Binding beta-phosphoglucomutase with a helical minibinder

The target is beta-phosphoglucomutase from Bacillaceae: MKKIQAVIFDFDGVIVDTVPLYYKATKVIADKLGVTFTAEMNQRLQGVNRKQTIMTLLKDSMRNYSEQEVYELGEQKNEEYKKLIQNLDGKVVRPGIQLLLEELKKRGIPTAVASSSSNAPYLIEKIGLSSYFDHIVDVKKVKKGKPNPEIFLTAARQLQIPPQDCIAIEDGRAGLEGIQKANMFSVGVGEDEMMKNADLYVEKTEELTFEKLAKSYDEFFQVK

The starting design has 63 residues: SMSPLQKVMIELRGERRDLVRLIVAGRASEEARRRVREIRAFMDANRERSIAEAEAGDYSDDR

Predicted structure:
């Protein structure tokens, strides 16, 4: 039986449903700018960086903004996001994720976080999950972002587990591509049809049980 | 953008996944089993080169 040696987690959309948090932070900036910001617009902006998010808001603005002003608005959005996460607890953890982490820890399977968000380490601490992760990749030390495999390869190296012995879990296209380029067993989560290209696909995080991961992983490698 | 090798690796991984599902379901031929072994051997032989080409790509992303 082929056994899981390590599990690498994306943060946004896998560990925490951050969509409502980004909505609230971006709404503060949109209101200051006098522009309309809807939940539908927020959904389209998932996975979009700060600069592009601000530029999208500014398309409806009556004023031109310099590159420096766009940068500063992005930093203001991040400060609003930081305020929102200061008071969070475990209620924001996606269904089933804490149970999975508990089972992995019980079995002595090391885990890491590979997140593009510089706020992920702080939020992981605030929601009480820090003790479940052996490593959280410092995104500031990653030279190339997703879909480049660097962040996943860095996680595997920190865990001291070869990439081919890792499972990695994502809900986004760029991240899934990065996992595939890292030659890891990929788990895709959510409603994006492209997640079905993962080695294992589930629609909802509560389907991410240890038993399902272990079975699918073993089947993928058992066939001769 | 992806290199030709990266595109092949991703396509072959998808084919392997689909064939493995058929094998597990008891619906696969001996030819399907041989194809999985061929794909595995190709992917194993090209893993390091594929990773190196992917790392050379230039992307940045911060949220």
């Amino acid at each position: 039986m082929k056994k899981i040696q390590a599990v690498i987690f994306d943060f946004d959309g896998v560990i925490v449903d951050t969509v409502p948090l980004y909505y609230k932070a971006t709404k503060v900036i949109a209101d200051k700018l006098g522009v309309t910001f809807t939940a539908e617009m927020n959904q389209r902006l998932q996975g979009v960086n700060r600069k592009q998010t601000i530029m999208t808001l500014l398309k409806d603005s009556m004023r031109n903004y310099s590159e420096q002003e766009v940068y500063e608005l992005g930093e203001q959005k991040n400060e609003e996001y930081k305020k929102l996460i200061q008071n969070l607890d475990g209620k924001v953890v996606r269904p089933g994720i804490q149970l999975l982490l508990e089972e992995l820890k019980k079995r002595g399977i090391p885990t890491a976080v590979a997140s593009s968000s510089s706020n992920a380490p702080y939020l992981i601490e605030k929601i009480g999950l820090s003790s479940y992760f052996d490593h959280i990749v410092d995104v500031k030390k990653v030279k190339k972002g997703k879909p480049n495999p660097e962040i996943f390869l860095t996680a595997a190296r920190q865990l001291q587990i070869p990439p081919q012995d890792c499972i990695a879990i994502e809900d986004g296209r760029a991240g899934l591509e990065g996992i595939q380029k890292a030659n890891m067993f990929s788990v895709g989560v959510g409603e994006d049809e492209m997640m079905k290209n993962a080695d294992l696909y589930v629609e909802k995080t509560e389907e991410l049980t240890f038993e399902k991961l272990a079975k699918s992983y073993d089947e993928f490698f058992q066939v001769k | 953008s992806m290199s030709p090798l990266q595109k092949v690796m991703i396509e072959l991984r998808g084919e392997r996944r689909d064939l493995v599902r058929l094998i597990v379901a008891g619906r696969a031929s001996e030819e399907a089993r041989r194809r999985v072994r061929e794909i595995r051997a190709f992917m194993d032989a090209n893993r390091e080169r594929s990773i190196a080409e992917a790392e050379a790509g230039d992307y940045s992303d911060d949220r």

Every structure and binding verdict here comes from prediction, not measurement. Residues numbered up to 63 are the binder's, and those above 100 are the target's.

The binder has two helices. On the first, R13 forms a salt bridge with target D199, R13 and R16 lie against F220, and V20 and I23 meet V223. On the second, I51 sits among L153, A182 and N183, while A54 rests against P149 and K181. The backbone from A54 to G57 hydrogen-bonds to a target loop carrying K144 and N148.

Round 1. The changes are V24Y, R37Q and E55F, and predicted binding is greatly weakened relative to the start. Originally V24 lies against E219, R37 grazes K224, and E55 touches L153 while its backbone bonds to K144 and N148. The variant cannot be placed reliably. Two new aromatic rings may crowd the interface, but no single change can be blamed.

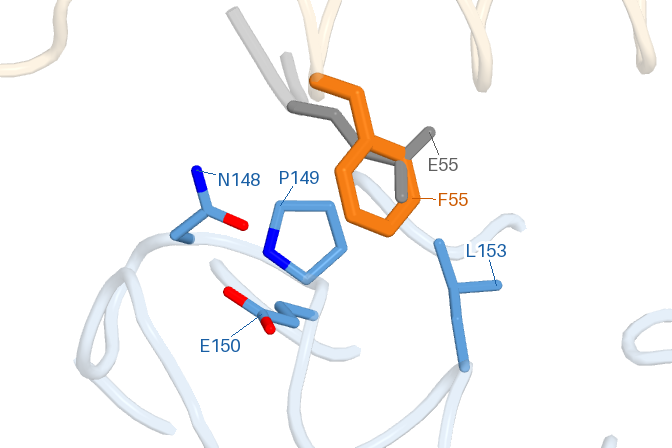
E55F beside target N148, P149, E150 and L153, with the old side chain gray, the new one orange and target residues blue. These views use one predicted model apiece and draw its polar contacts as dashes; some don't hold up in repeat predictions, and the text doesn't count them.

Round 2. With M2V, R40E and Y59F, the binder may well bind less avidly than the start, by prediction. M2 had touched K181, Y59 had touched P147, and R40 had hydrogen-bonded to the backbone of V223. Glutamate cannot replace arginine as a hydrogen-bond donor, a possible cause, though the changes are not separated and the new pose is uncertain.

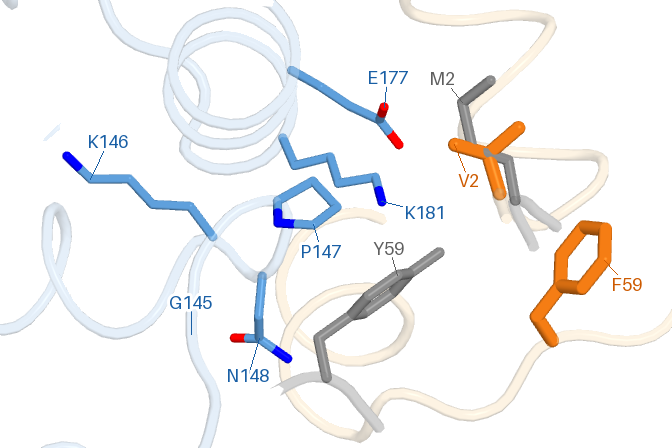
Y59F and M2V laid onto the earlier pose, near target P147, E177 and K181.

Round 3. In simulations, the V24K, I51W and D58Y variant binds far less favorably than the start. No dependable pose emerges. V24 had met E219, and D58 had only brushed K144. Tryptophan may be too large for the place I51 fills among L153, A182 and N183, although the other changes could contribute.

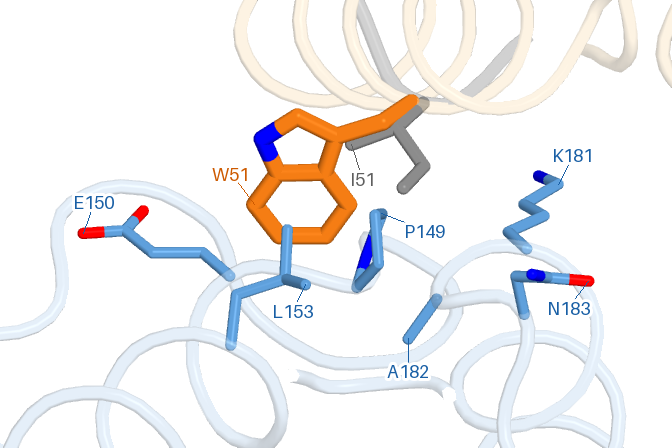
I51W laid onto the earlier pose, near target L153, A182 and N183.

Round 4. For R13A, R21H and I51K, the prediction is weaker binding, so the start remains the best design so far. Alanine cannot keep R13's salt bridge to D199 or its hydrogen bonds to N183 and the M184 backbone. Lysine brings charge to the largely nonpolar seat of I51, while R21 had scarcely reached D199. Without a trustworthy pose, these effects cannot be disentangled.

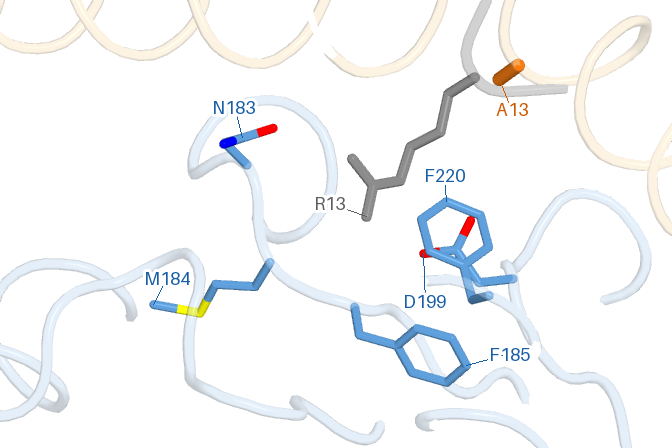
R13A laid onto the earlier pose, near target N183, M184, D199 and F220.

Round 5. With R47A, the binder is expected to bind more avidly than the start, and the change is kept. Arginine had lain against Q164 and N183, whereas alanine just grazes N183. Elsewhere, V20 gains contact with E219. Removing a long side chain may let the helices settle, but the local contacts do not explain the gain.

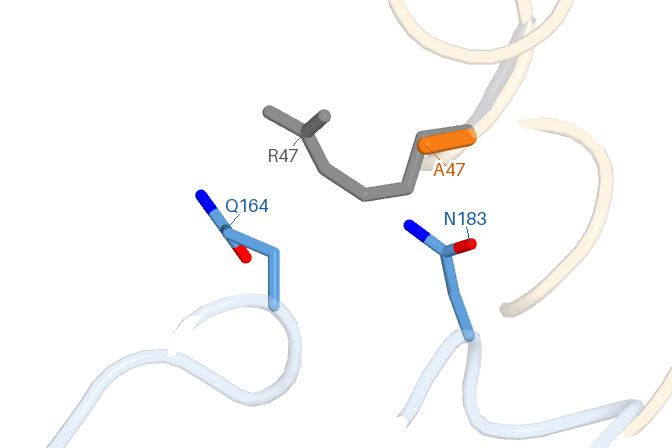
R47A beside target Q164 and N183.

Round 6. The modelled G57N variant binds less favorably than the best design so far. In these models both residues only brush K144 and N148, so contacts offer no explanation. Glycine allows backbone angles that strain other residues, which may matter just past the end of helix 2.

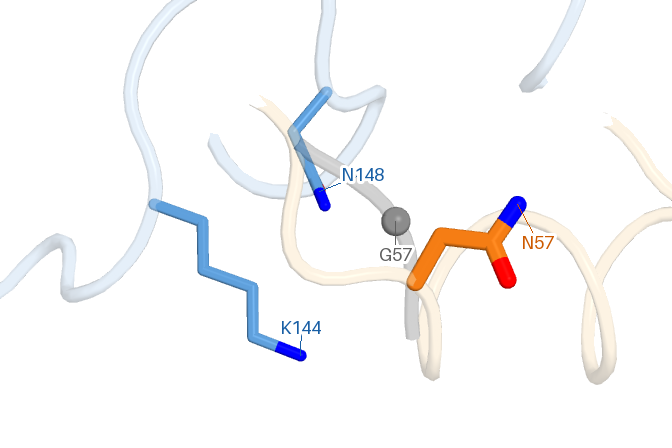
G57N beside target K144 and N148.

Round 7. The change is E55R, and predicted binding is about unchanged, so it is not kept. Both residues touch L153 and bond through their backbone to K144 and N148. Such bonds need no particular side chain, which probably explains why reversing the charge is tolerated.

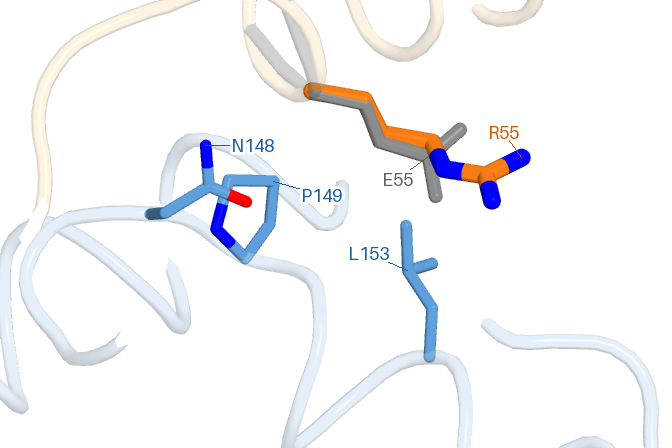
E55R beside target N148, P149 and L153.

Round 8. With R33E, I51W and A54S, the binder is predicted to bind far less avidly than the best design so far. R33 had bonded to the K224 backbone, and A54 had nestled against P149 and K181. The variant's placement is uncertain. I51W has now appeared in two large losses, suggesting crowding near L153, but neither isolates it.

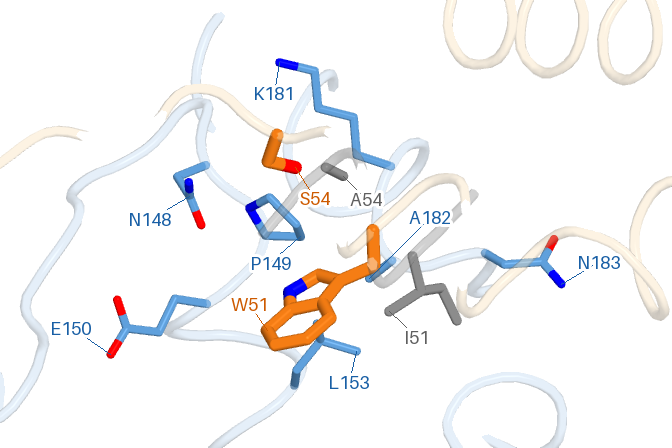
I51W and A54S near target P149, L153, K181, A182 and N183.

Round 9. In simulations, the I51A variant binds far less favorably than the best design so far. Alanine still reaches L153 but gives up A182 and N183. Elsewhere, R13 loses its hydrogen bond to N183 and E55 approaches the like-charged E150, while A47 gains contacts with N183. This single change suggests that isoleucine's branched hydrocarbon both fills the site and positions its neighbors.

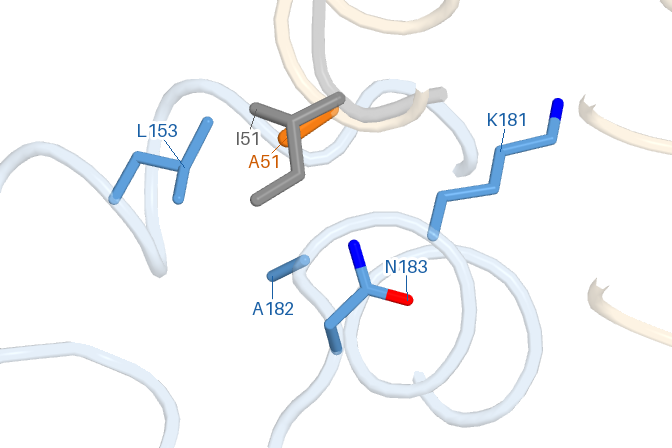
I51A beside target L153, K181, A182 and N183.

Round 10. For Y59E, computed binding is essentially level with the best design so far, and tyrosine stays. Its ring lies against K144 and G145, which glutamate hardly reaches. That packing appears to contribute little.

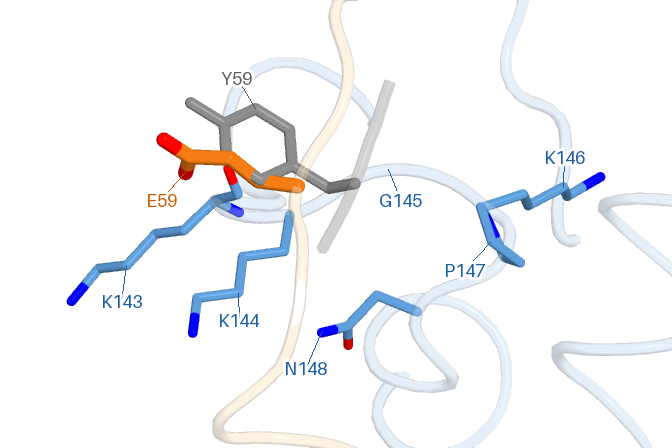
Y59E beside target residues K143 to N148.

Round 11. With R16L, the binder may well bind more avidly, according to the prediction, and this becomes the best design so far. Leucine gives up a hydrogen bond to the F220 backbone but stays against that residue, and its hydrocarbon suits an aromatic neighbor. R17 gains a salt bridge with D199, and R40 moves a hydrogen bond from the backbone of F221 to that of F220. These adjustments may share in the benefit.

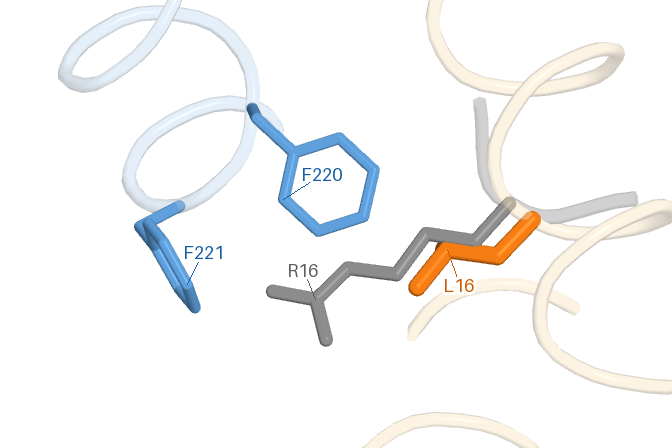
R16L beside target F220 and F221.

Round 12. The simulated A54I variant binds far less favorably than the best design so far. Alanine had fitted against P149 and K181, its backbone bonded to N148. Isoleucine meets L153 instead, and the pose shifts. Despite some new contacts, the R17 salt bridge, I51's contact with N183 and E55's backbone bond to K144 are lost. The site seems too tight for a larger, branched side chain.

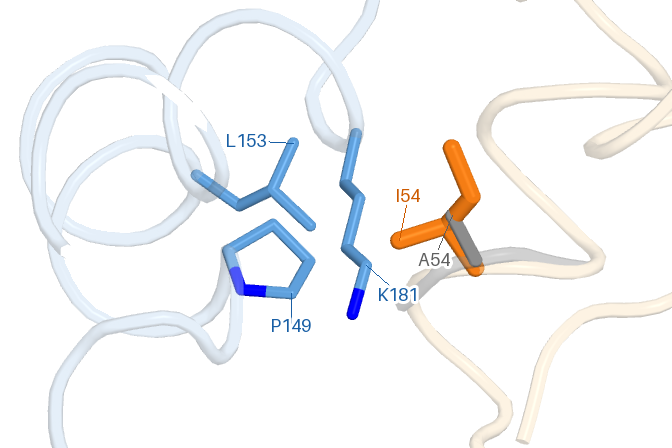
A54I near target P149, L153 and K181, with the old binder laid onto the new pose.

Round 13. The change is Q6V, and predicted binding improves on the best design so far, so it is carried forward. Glutamine had only skimmed K181, whereas valine rests against it, and Y59 also gains contact with K144. Lysine's charge sits at the end of a hydrocarbon stem, which plausibly offers valine a nonpolar surface.

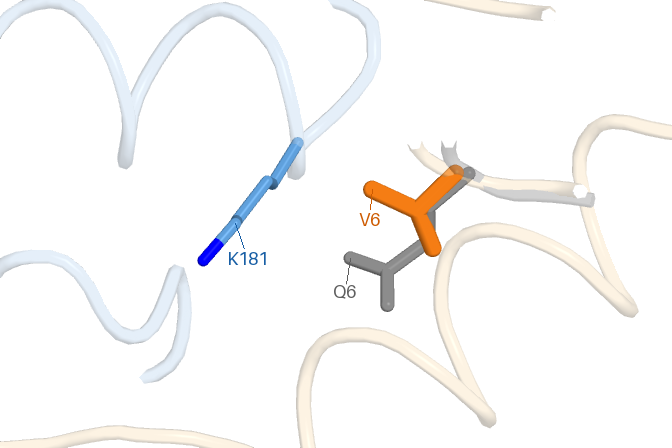
Q6V beside target K181.

Round 14. With I10Y, the binder is expected to bind much as before, and isoleucine stays. I10 grazes Q180 and K181, while tyrosine lies against E177 and Q180 and hydrogen-bonds to the latter. Contacts appear elsewhere too, including I51 with P163. Added contacts need not help, perhaps because polar groups must shed water to make them.

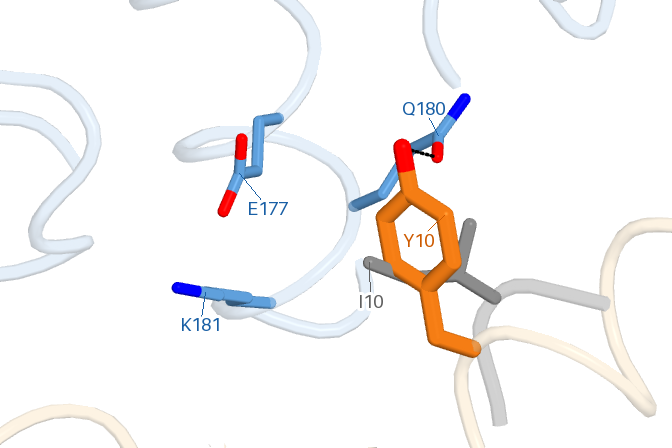
I10Y beside target E177, Q180 and K181.

Round 15. In simulations, the V20A variant binds about as favorably as the best design so far, and is not adopted. Valine sits against V223, whereas alanine only brushes F220 and V223. Unlike position 51, this position apparently tolerates trimming.

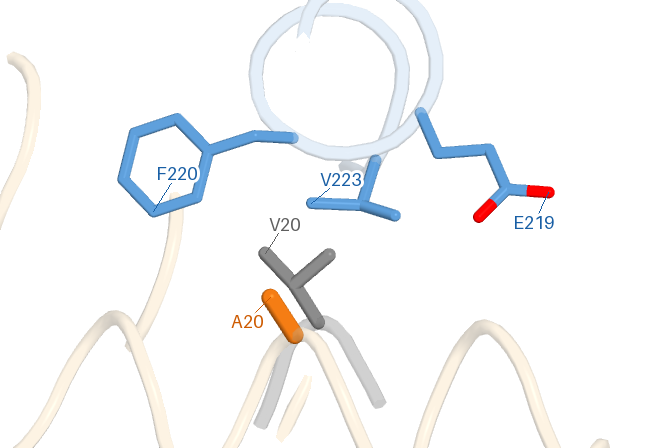
V20A beside target E219, F220 and V223.

Round 16. For L22D, S29G and A47R, predicted binding improves on the best design so far, and all three are kept. Positions 22 and 29 make no lasting target contact before or after, and R47 regains its contacts with Q164 and N183. Since removing this arginine helped in round 5, its return cannot simply take the credit. Its value may depend on context, or the other changes may act through the binder's own shape.

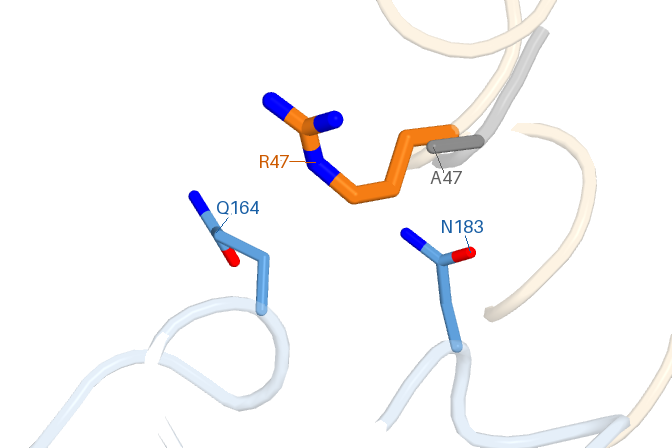
A47R beside target Q164 and N183.

Round 17. With E55L, the binder is predicted to bind about as before, and glutamate stays. Leucine keeps the L153 contact and the backbone bonds to K144 and N148, and also reaches P149 and E150. As in round 7, the backbone seems to matter more than the side chain.

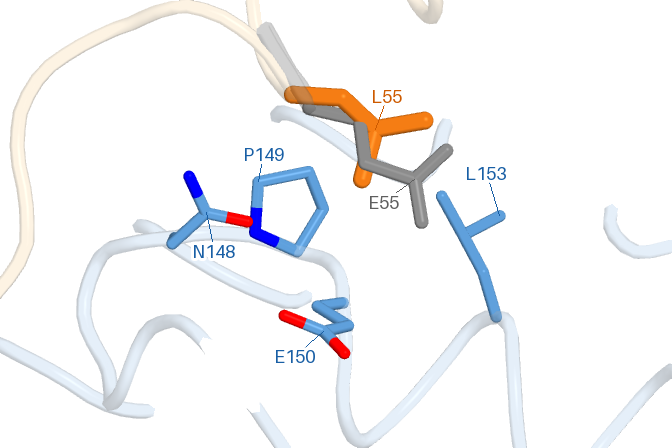
E55L beside target N148, P149, E150 and L153.

The best design overall comes from round 16: SMSPLVKVMIELRGELRDLVRDIVAGRAGEEARRRVREIRAFMDANRERSIAEAEAGDYSDDR

It differs from the start by Q6V, R16L, L22D and S29G. It is predicted to bind far better, and its interface is modelled with confidence.

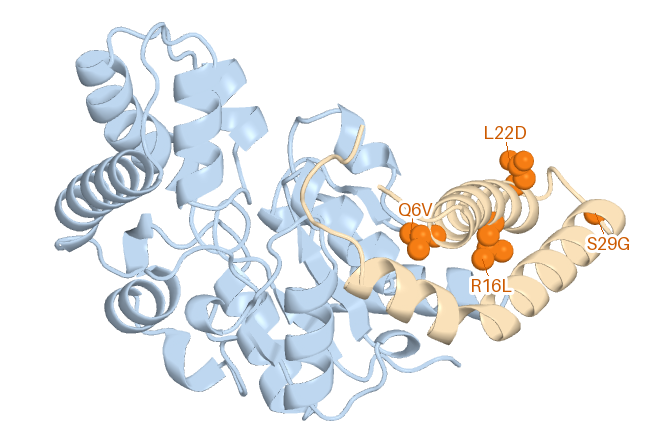
The final complex, with the target pale blue, the binder pale orange and side chains that differ from the start as orange spheres.

The predictions favor a close fit along helix 2: isoleucine at 51 against target L153, P163, A182 and N183, a small alanine at 54 against P149 and K181, and glycine just beyond at 57. Position 55 holds the target loop through its backbone and accepts glutamate, arginine or leucine. On helix 1 they favor nonpolar side chains, with valine at 6 against K181 and leucine at 16 against F220.

R13 pairs with target D199, and R17, R33 and R40 bond to the target's backbone, so these arginines look worth keeping, though none is tested alone. Positions 10, 20 and 59 tolerate the substitutions tried, and the preference at 47 is unsettled. The predictions argue against shrinking 51, putting a bulky residue at 54 or placing asparagine at 57, and less certainly against tryptophan or lysine at 51.